# Fitting a minibinder to ribosomal protein uS7

How do you grip a surface that is both strongly charged and greasy? Our site on small ribosomal subunit protein uS7 has a stretch crowded with lysines and arginines, a polar strand, and an aromatic tail. A binder must negotiate with all three.

Here is the target: MARKKIVSGHLQKNAGQNNHLVTKFVNCVMKDGKKSVAQRVFNDALVLVENKIGEPPIDVFEKAIHNIKPSVEVKSRRVGGSTYQVPTEIKPSRQAALAIRWLLKFSRGRSEKGMANKLAAELMDAYNERGGAVKKKEDTHKMAEANKAFAHFRW

And here is our starting design: RREELERRLREARRIFEKYQEEQLRLSDRMERLIRRLEGTDYDDDAINDEYDRADDRKFAANRRAFAAFKEYQRIKALLAQ

The two are predicted to dock like this:
Amino acid sequence: MARKKIVSGHLQKNAGQNNHLVTKFVNCVMKDGKKSVAQRVFNDALVLVENKIGEPPIDVFEKAIHNIKPSVEVKSRRVGGSTYQVPTEIKPSRQAALAIRWLLKFSRGRSEKGMANKLAAELMDAYNERGGAVKKKEDTHKMAEANKAFAHFRW
Amino acid sequence: RREELERRLREARRIFEKYQEEQLRLSDRMERLIRRLEGTDYDDDAINDEYDRADDRKFAANRRAFAAFKEYQRIKALLAQ
């Protein structure tokens, strides 16, 4: 019988494995079907976040996503020859999907070296209500306000 | 003087209407993309990328429309003096 239980290493694998947001996020990071690479990037980013903030990193991730989630967007509508920007509620599943996509988009656009560092920096910014993803959420909400001045304007 | 201001007023309105129409087209396209995404639990990368590009264009069109609207208001106030 072979001696089998020579086990090496302890790994922080699957941090937040049963968390729906984490699962959707890791799936979005995974490009060519390499889930293990995507999970490593996420885990490395969470280690960086924990070292800097000193909070449970999954809690930081969840708060960051919450701060990025948009609740309303505007849809352009034609009414009586005029175009209006109409505030429309976003479904919760779409809110989460948008927040995850914006977190990735604005992480990728950062200058830090390596995706784990980019993601950690964006997460920490979003946790503090800053960064590109939160800015996008804020701009999405402000678009309706930009149209207040046109509403019913007499040309 | 007044004729030039009136020309600029008309141009500002034309630009505003152009970019309001662009926003309308983009909004309609984005709604169609969202409906397609609903069947995928919002996970189709190609559709999401197309939505993101349309959204960026809509924000740009909104900024241009707003700038033209502000110019229109400014010139209208000058003509009322």

The binder meets the target with two helices and their connecting loop. Every structure and binding effect you will see is computed, not measured, and may be mistaken. Each mutant is made from the running best, initially the starting design.

## R13→K/Y42→E/D56→S/F59→S

In the binder, R13 rests on the target's W155, and loop residue Y42 on its S93, R94 and A97. On helix 2, D56 pairs with target K105, while F59 covers target K136, D139, T140 and M143.

Computationally, this mutant binds less well than the running best. K13 keeps its contact, but E42 finds no steady partner, S56 gives up the salt bridge, and S59 offers just a hydrogen bond to K136. Losing two rings and a charge pair probably adds up.

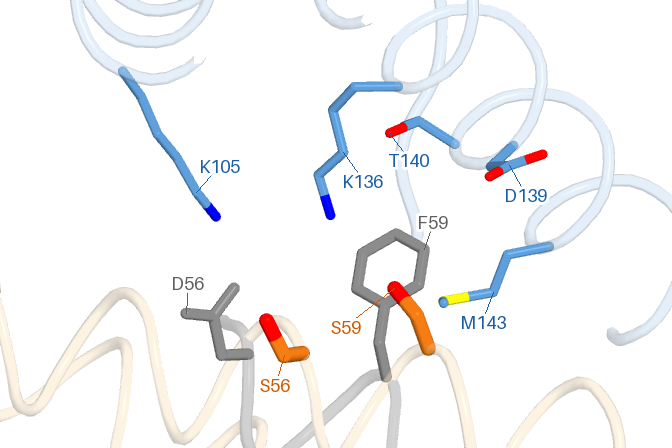
F59→S and D56→S near target K105, K136 and M143, with old side chains gray, new ones orange and target residues blue. These views use one predicted model apiece and draw its polar contacts as dashes; a bond that most other predictions lack is treated as absent in the text.

## Q20→W/E38→R/D55→N

On helix 1, Q20 hydrogen-bonds to the backbone of target T83. Binder E38 and D55 form salt bridges with target K91 and K136.

This variant is expected to bind far more weakly. It yields no trustworthy bound structure, so we can only guess why: reversing one acid and neutralizing another may suit a basic surface poorly.

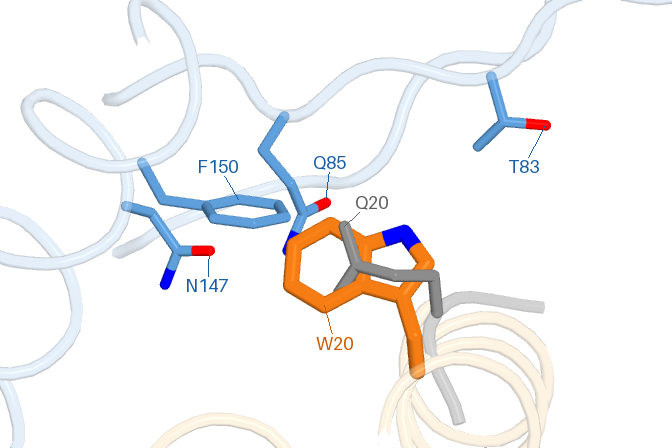
Q20→W beside target T83, Q85 and F150.

## R13→K/K58→E

Binder R13 lies against target W155, and K58, on helix 2, hydrogen-bonds to the backbone of target V74.

Introduce these and you get a steep predicted decline. Again the placement is too uncertain to read contacts. Glutamate cannot donate lysine's hydrogen bond, which makes K58→E a suspect.

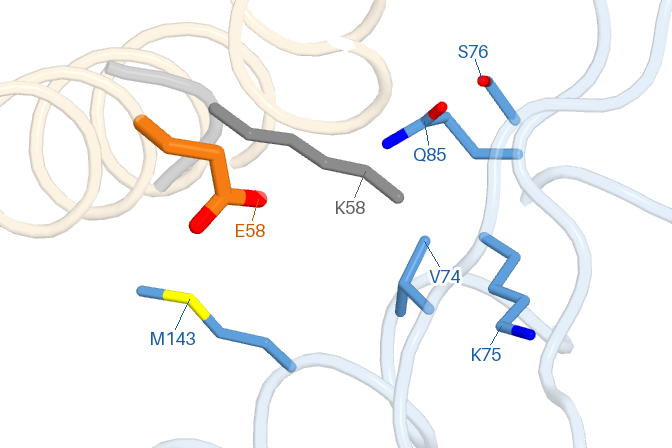
K58→E beside target V74, S76 and M143.

## Q20→F/D45→N

We return to binder Q20, against target T83, together with D45, which pairs with target R101 from the start of helix 2.

Predicted affinity: improved. F20 lies on target Q85 and F150, and N45 hydrogen-bonds to the backbone of target M30. Neighboring helix 1 residues also move onto Q85. A ring bridging strand and tail plausibly helps, though we cannot separate the changes. We carry both forward.

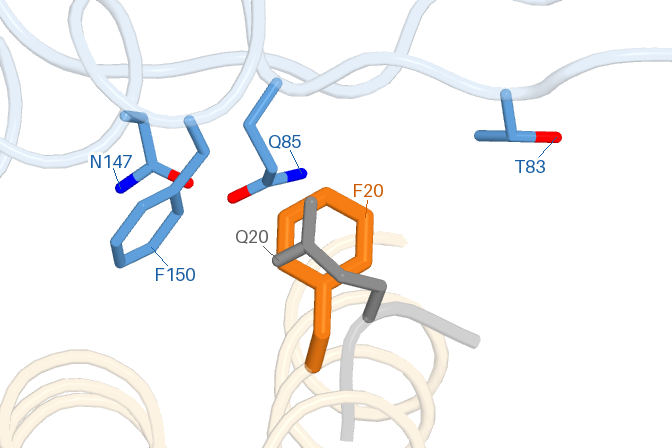
Q20→F with target T83, Q85 and F150.

## L24→N/F69→K/Y72→P

Binder L24 sits on target T83 and Q85. Late in helix 2, F69 nestles among target A149, F150, F153 and W155, and Y72 touches the last two.

These changes are predicted to render the binder far less potent. N24 hydrogen-bonds to Q85, but K69 loses A149 and P72 loses F153. A charge among aromatic rings and a proline within a helix are both likely costs.

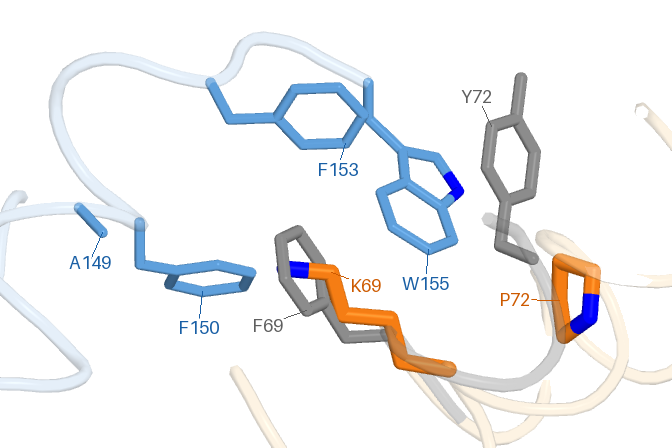
F69→K and Y72→P facing target A149, F150, F153 and W155.

## N48→Y/F69→V

Binder N48, on helix 2, leans on target R101, and F69 occupies that aromatic cluster.

Swapping these in is predicted to leave a much weaker binder. Y48 adds contact with target A97 and L98, but V69 misses A149, and binder D43 loses its salt bridge to target K24. Valine may be too short, and tyrosine may displace the loop.

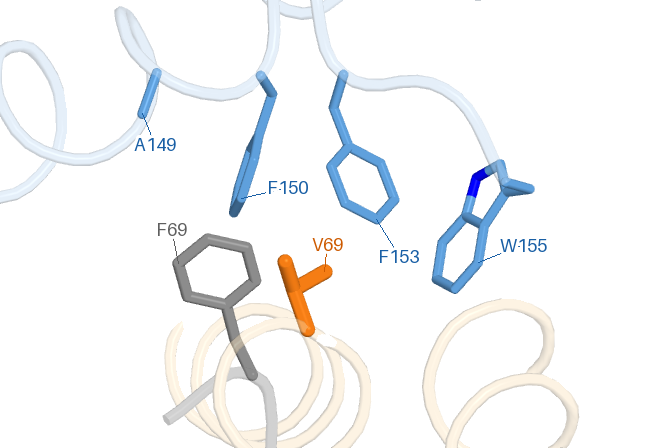
F69→V facing target A149, F150, F153 and W155.

## T40→I/N48→S/F59→W

Binder T40, ending helix 1, has no regular partner. N48 touches target R101, and F59 spans the patch from target K136 to M143.

Computationally, this mutant compares very unfavorably with the running best. I40 remains idle and S48 hydrogen-bonds to R101, while W59 loses K136 and T140. The larger ring covers less, suggesting that shape matters here.

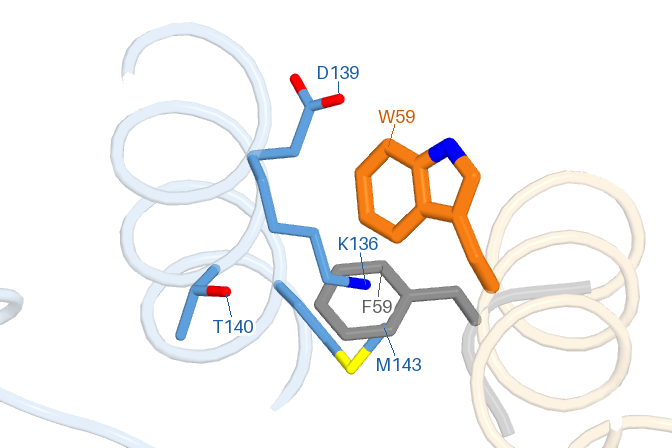
F59→W against target K136, D139, T140 and M143.

## R13→K/Q23→M/S27→T/Q73→K

Binder R13 and Q73 touch target W155 and F153, respectively. Midway along helix 1, Q23 hydrogen-bonds to target Q85 and N147, and S27 to Q85.

This variant is predicted to bind more strongly than the running best. Both lysines preserve their contacts, and M23 only brushes the target. T27 keeps the hydrogen bond while adding packing on target K75 and Q85, so its extra methyl may contribute. All four changes enter the running best.

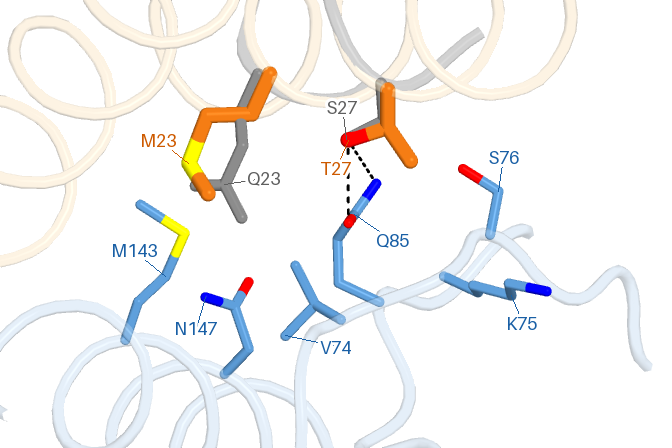
S27→T and Q23→M near target K75, Q85, M143 and N147.

## K13→R/K58→E/F69→Y/Y72→P

Binder K13 touches target W155, K58 now rests on target M143, and F69 and Y72 hold the aromatic tail.

Introduce this set and modelled binding falls sharply. The binder shifts position: R13 keeps W155, but E58 leaves M143, P72 loses F153, and Y69 trades A149 and F150 for a hydrogen bond to the backbone of target R154. Binder F16 and F20 also leave F150, so the hydrophobic grip seems to unravel.

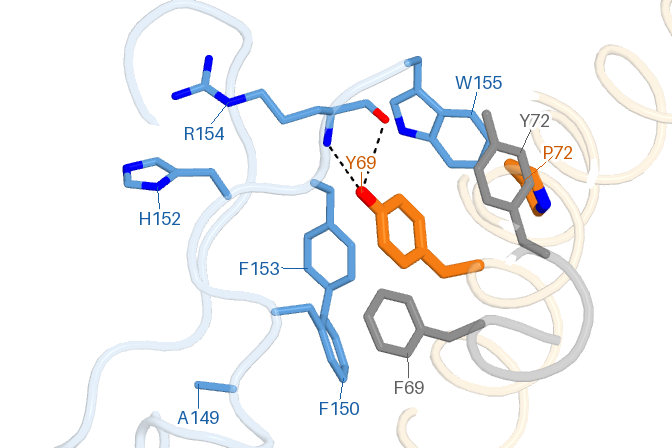
F69→Y and Y72→P with target F150, F153, R154 and W155.

## I34→T/N62→F/K76→R

On helix 1, I34 lies against target R94. On helix 2, N62 touches target M143 and hydrogen-bonds to N147, while binder K76 bonds to the backbone of target R154.

Expected affinity: higher. T34 adds a hydrogen bond to R94, F62 covers target M143, A146 and F150, and R76 keeps its bond while also lying on F153. Filling out the hydrophobic face is an appealing explanation, but each change could contribute. This becomes the running best.

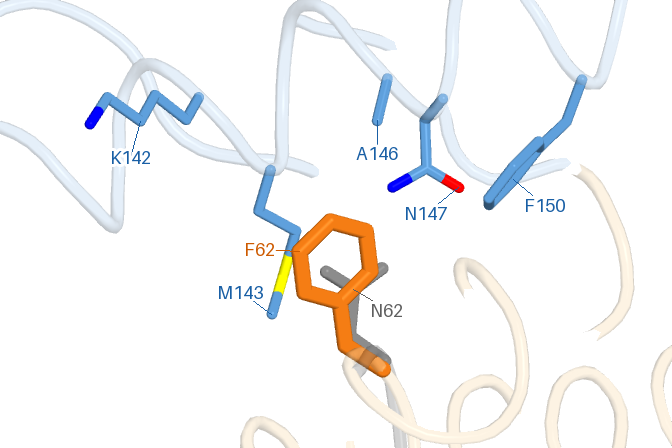
N62→F over target M143, A146 and F150.

## T27→N/F69→L

Binder T27 contacts target K75 and Q85, and F69 sits in the aromatic cluster.

This pair is expected to make the binder less potent. At binder position 27, asparagine hydrogen-bonds to target S76 instead. L69 loses A149, like every substitute we have seen there, suggesting that phenylalanine fits best.

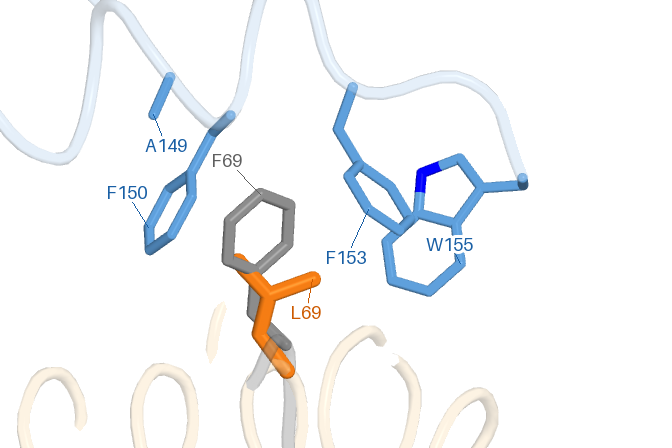
F69→L facing target A149, F150, F153 and W155.

## F16→M/L24→M/N45→S/D49→E

On helix 1, F16 touches target F150 and W155, and L24 touches target T83 and Q85. Binder N45 now bonds to the backbone of target N27, and D49 pairs with target R101.

Swapping these in should leave a weaker binder, by prediction. M24 preserves its contacts, but M16 loses F150, and neither S45 nor E49 holds a partner. Apparently an acid needs the right length as well as the right charge.

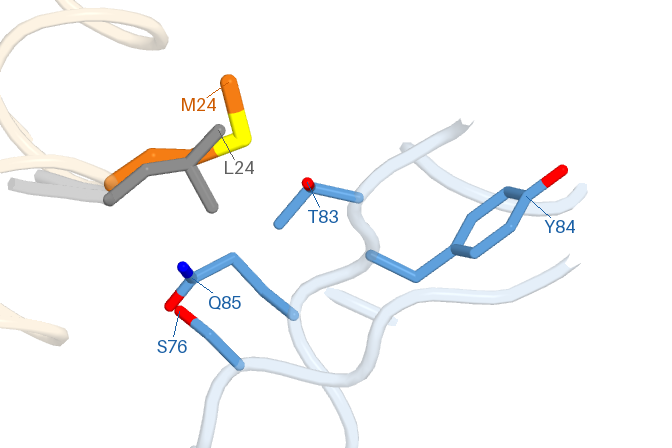
L24→M beside target T83 and Q85.

## D43→E/N48→A/Y72→H

In the binder's loop, D43 pairs with target K24. N48 touches target R101, and Y72 touches target F153 and W155.

Computationally, this mutant binds comparably to the running best, which we keep. E43 only grazes K24, but A48 and H72 preserve their contacts. A smaller ring seems sufficient at 72.

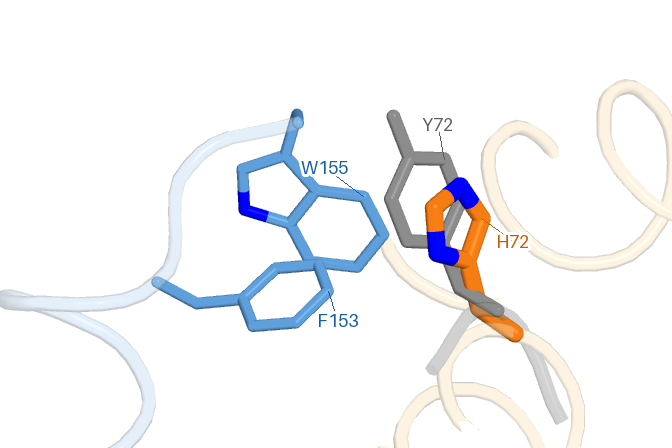
Y72→H against target F153 and W155.

## F16→E/T27→Y/D52→A/F59→L

Binder F16 rests on target F150 and W155, and T27 on target K75 and Q85. D52 pairs with target R101, and F59 covers the patch around target T140.

This variant is predicted to bind much more weakly. E16 gains a salt bridge to target R154 but leaves W155, Y27 moves to target V74 and M143, and L59 hardly reaches its patch. Both A52 and the unchanged D49 lose R101. The new contacts probably cannot repay so many losses.

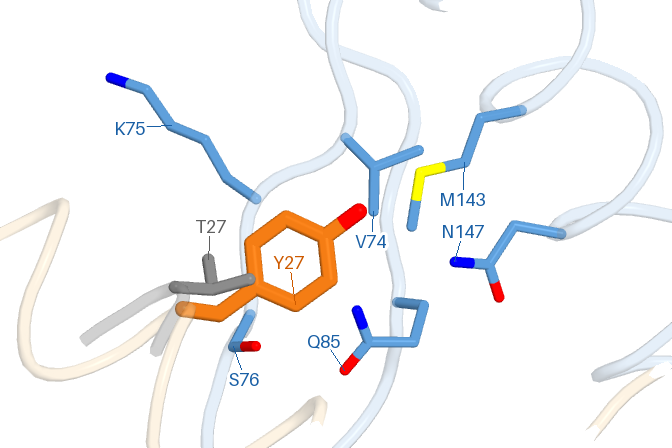
T27→Y among target V74, K75, Q85 and M143.

## K13→W/T27→G/Y42→W/K58→I

Binder K13 touches target W155, and T27 target K75 and Q85. Y42 lies on target R94 and A97, and K58 on target M143.

Introduce these and predicted binding declines. W42 keeps its partners, while G27 and I58 make only glancing contact. W13 moves to F153, and binder F16, F69 and Y72 all lose W155, perhaps because the new bulk disturbs the tail.

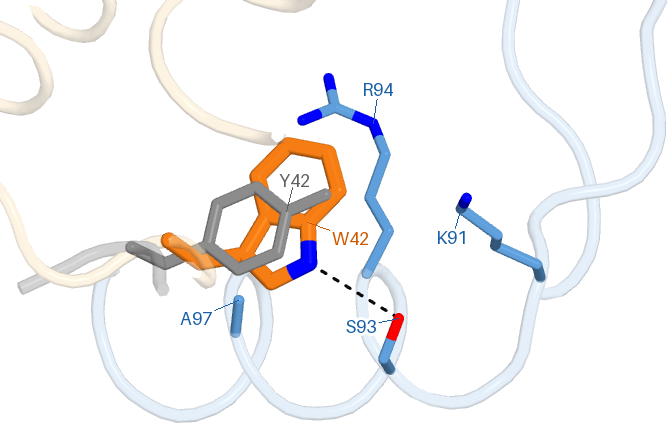
Y42→W beside target R94 and A97.

## E17→L/L24→F/Y72→H

On helix 1, E17 has no lasting contact and L24 rests on target T83 and Q85. Binder Y72 lies on target F153 and W155.

Predicted affinity: essentially unchanged, so the running best stays. L17 is still unengaged and H72 keeps both partners. F24 exchanges Q85 for target S76, seemingly an even trade.

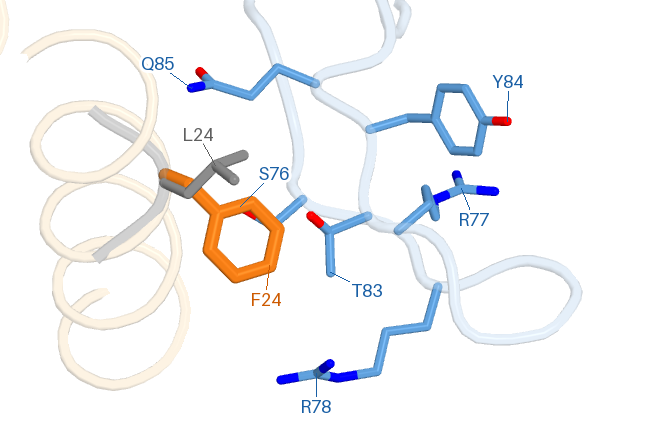
L24→F with target S76, T83 and Q85.

## D28→E/N45→K/F62→K

Binder D28, on helix 1, hydrogen-bonds to target S76, and N45 to the backbone of target N27. F62 covers target M143, A146 and F150.

These changes lower the binder's modelled potency. E28 and K45 form new salt bridges with target R78 and D32, but K62 retains only M143, and binder D43 loses target K24. Exposed charge pairs may be poor compensation for the ring.

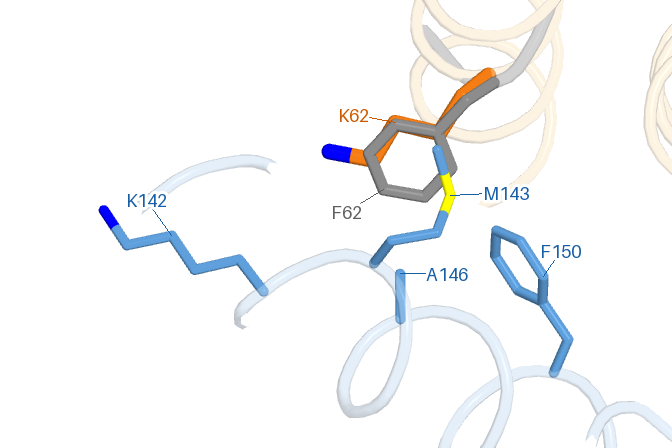
F62→K over target M143, A146 and F150.

## N48→R/D55→T/Y72→H

Binder N48 touches target R101, D55 pairs with target K136, and Y72 meets target F153 and W155.

Swapping these in is expected to leave a far weaker binder. H72 keeps its contacts and was tolerated earlier, so look at the others. R48 puts positive charge beside R101, T55 forfeits the salt bridge, and the loop loosens from target K24 and R94. The electrostatic match has probably suffered.

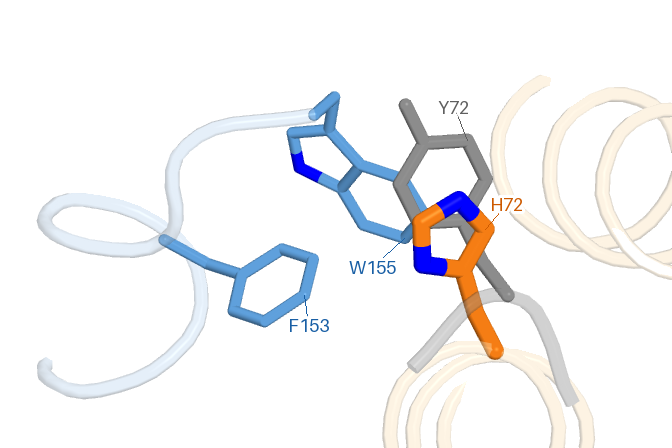
Y72→H next to target F153 and W155.

## L24→F/N48→A/R63→Y

Binder L24 rests on target T83 and Q85, and N48 on target R101. R63, on helix 2, has no consistent partner.

Computationally, this mutant is on par with the running best and is not adopted. F24 spreads over target S76, R77, R78 and T83, A48 keeps R101, and Y63 hydrogen-bonds to target D139. The contacts do not explain why these additions bring no gain.

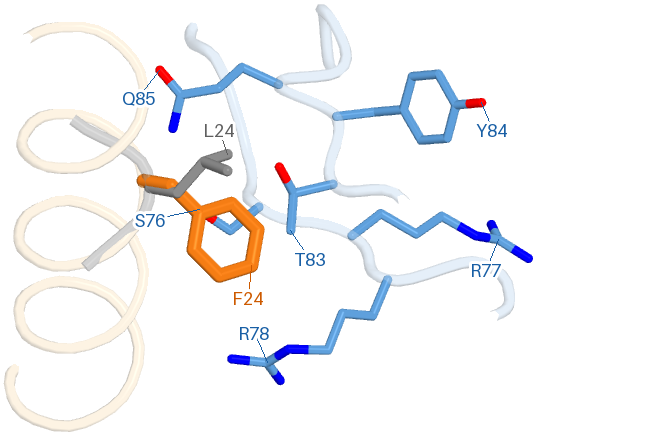
L24→F beside target S76, R77, R78 and T83.

## What this target wants

Our best design combines Q20→F/D45→N, R13→K/Q23→M/S27→T/Q73→K and I34→T/N62→F/K76→R. Its modelled interface is confident, and it is predicted to bind far better than the starting design.

Here is its sequence: RREELERRLREAKRIFEKYFEEMLRLTDRMERLTRRLEGTDYDDNAINDEYDRADDRKFAAFRRAFAAFKEYKRIRALLAQ

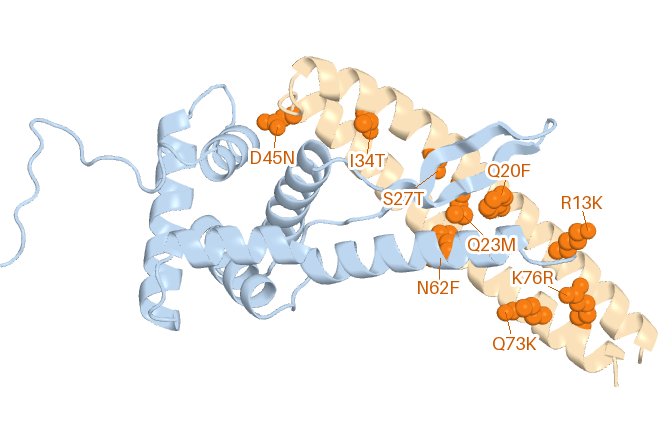
The final complex, with target pale blue, binder pale orange, and side chains that differ from the start as orange spheres.

Remember that every change came with others, so individual credit is inference. The predictions favor a broad aromatic face: binder F16, F20, F62, F66 and F69 around target F150, with F59 over the neighboring patch. Every mutant replacing F59 or F69 fares worse, whether the substitute is smaller or larger. At 72, tyrosine or histidine serves.

Against the basic stretch, they favor binder acids at 49, 52, 55 and 56 facing target R101, K105 and K136, with E38 and D41 reaching target K91 and K24. Along the strand, they favor threonine at binder position 27, which both packs and hydrogen-bonds, and leucine or phenylalanine at 24.

What they disfavor is charge within the aromatic face, glutamate at 58, proline at 72, and bulk or positive charge at 48, where asparagine or alanine is enough.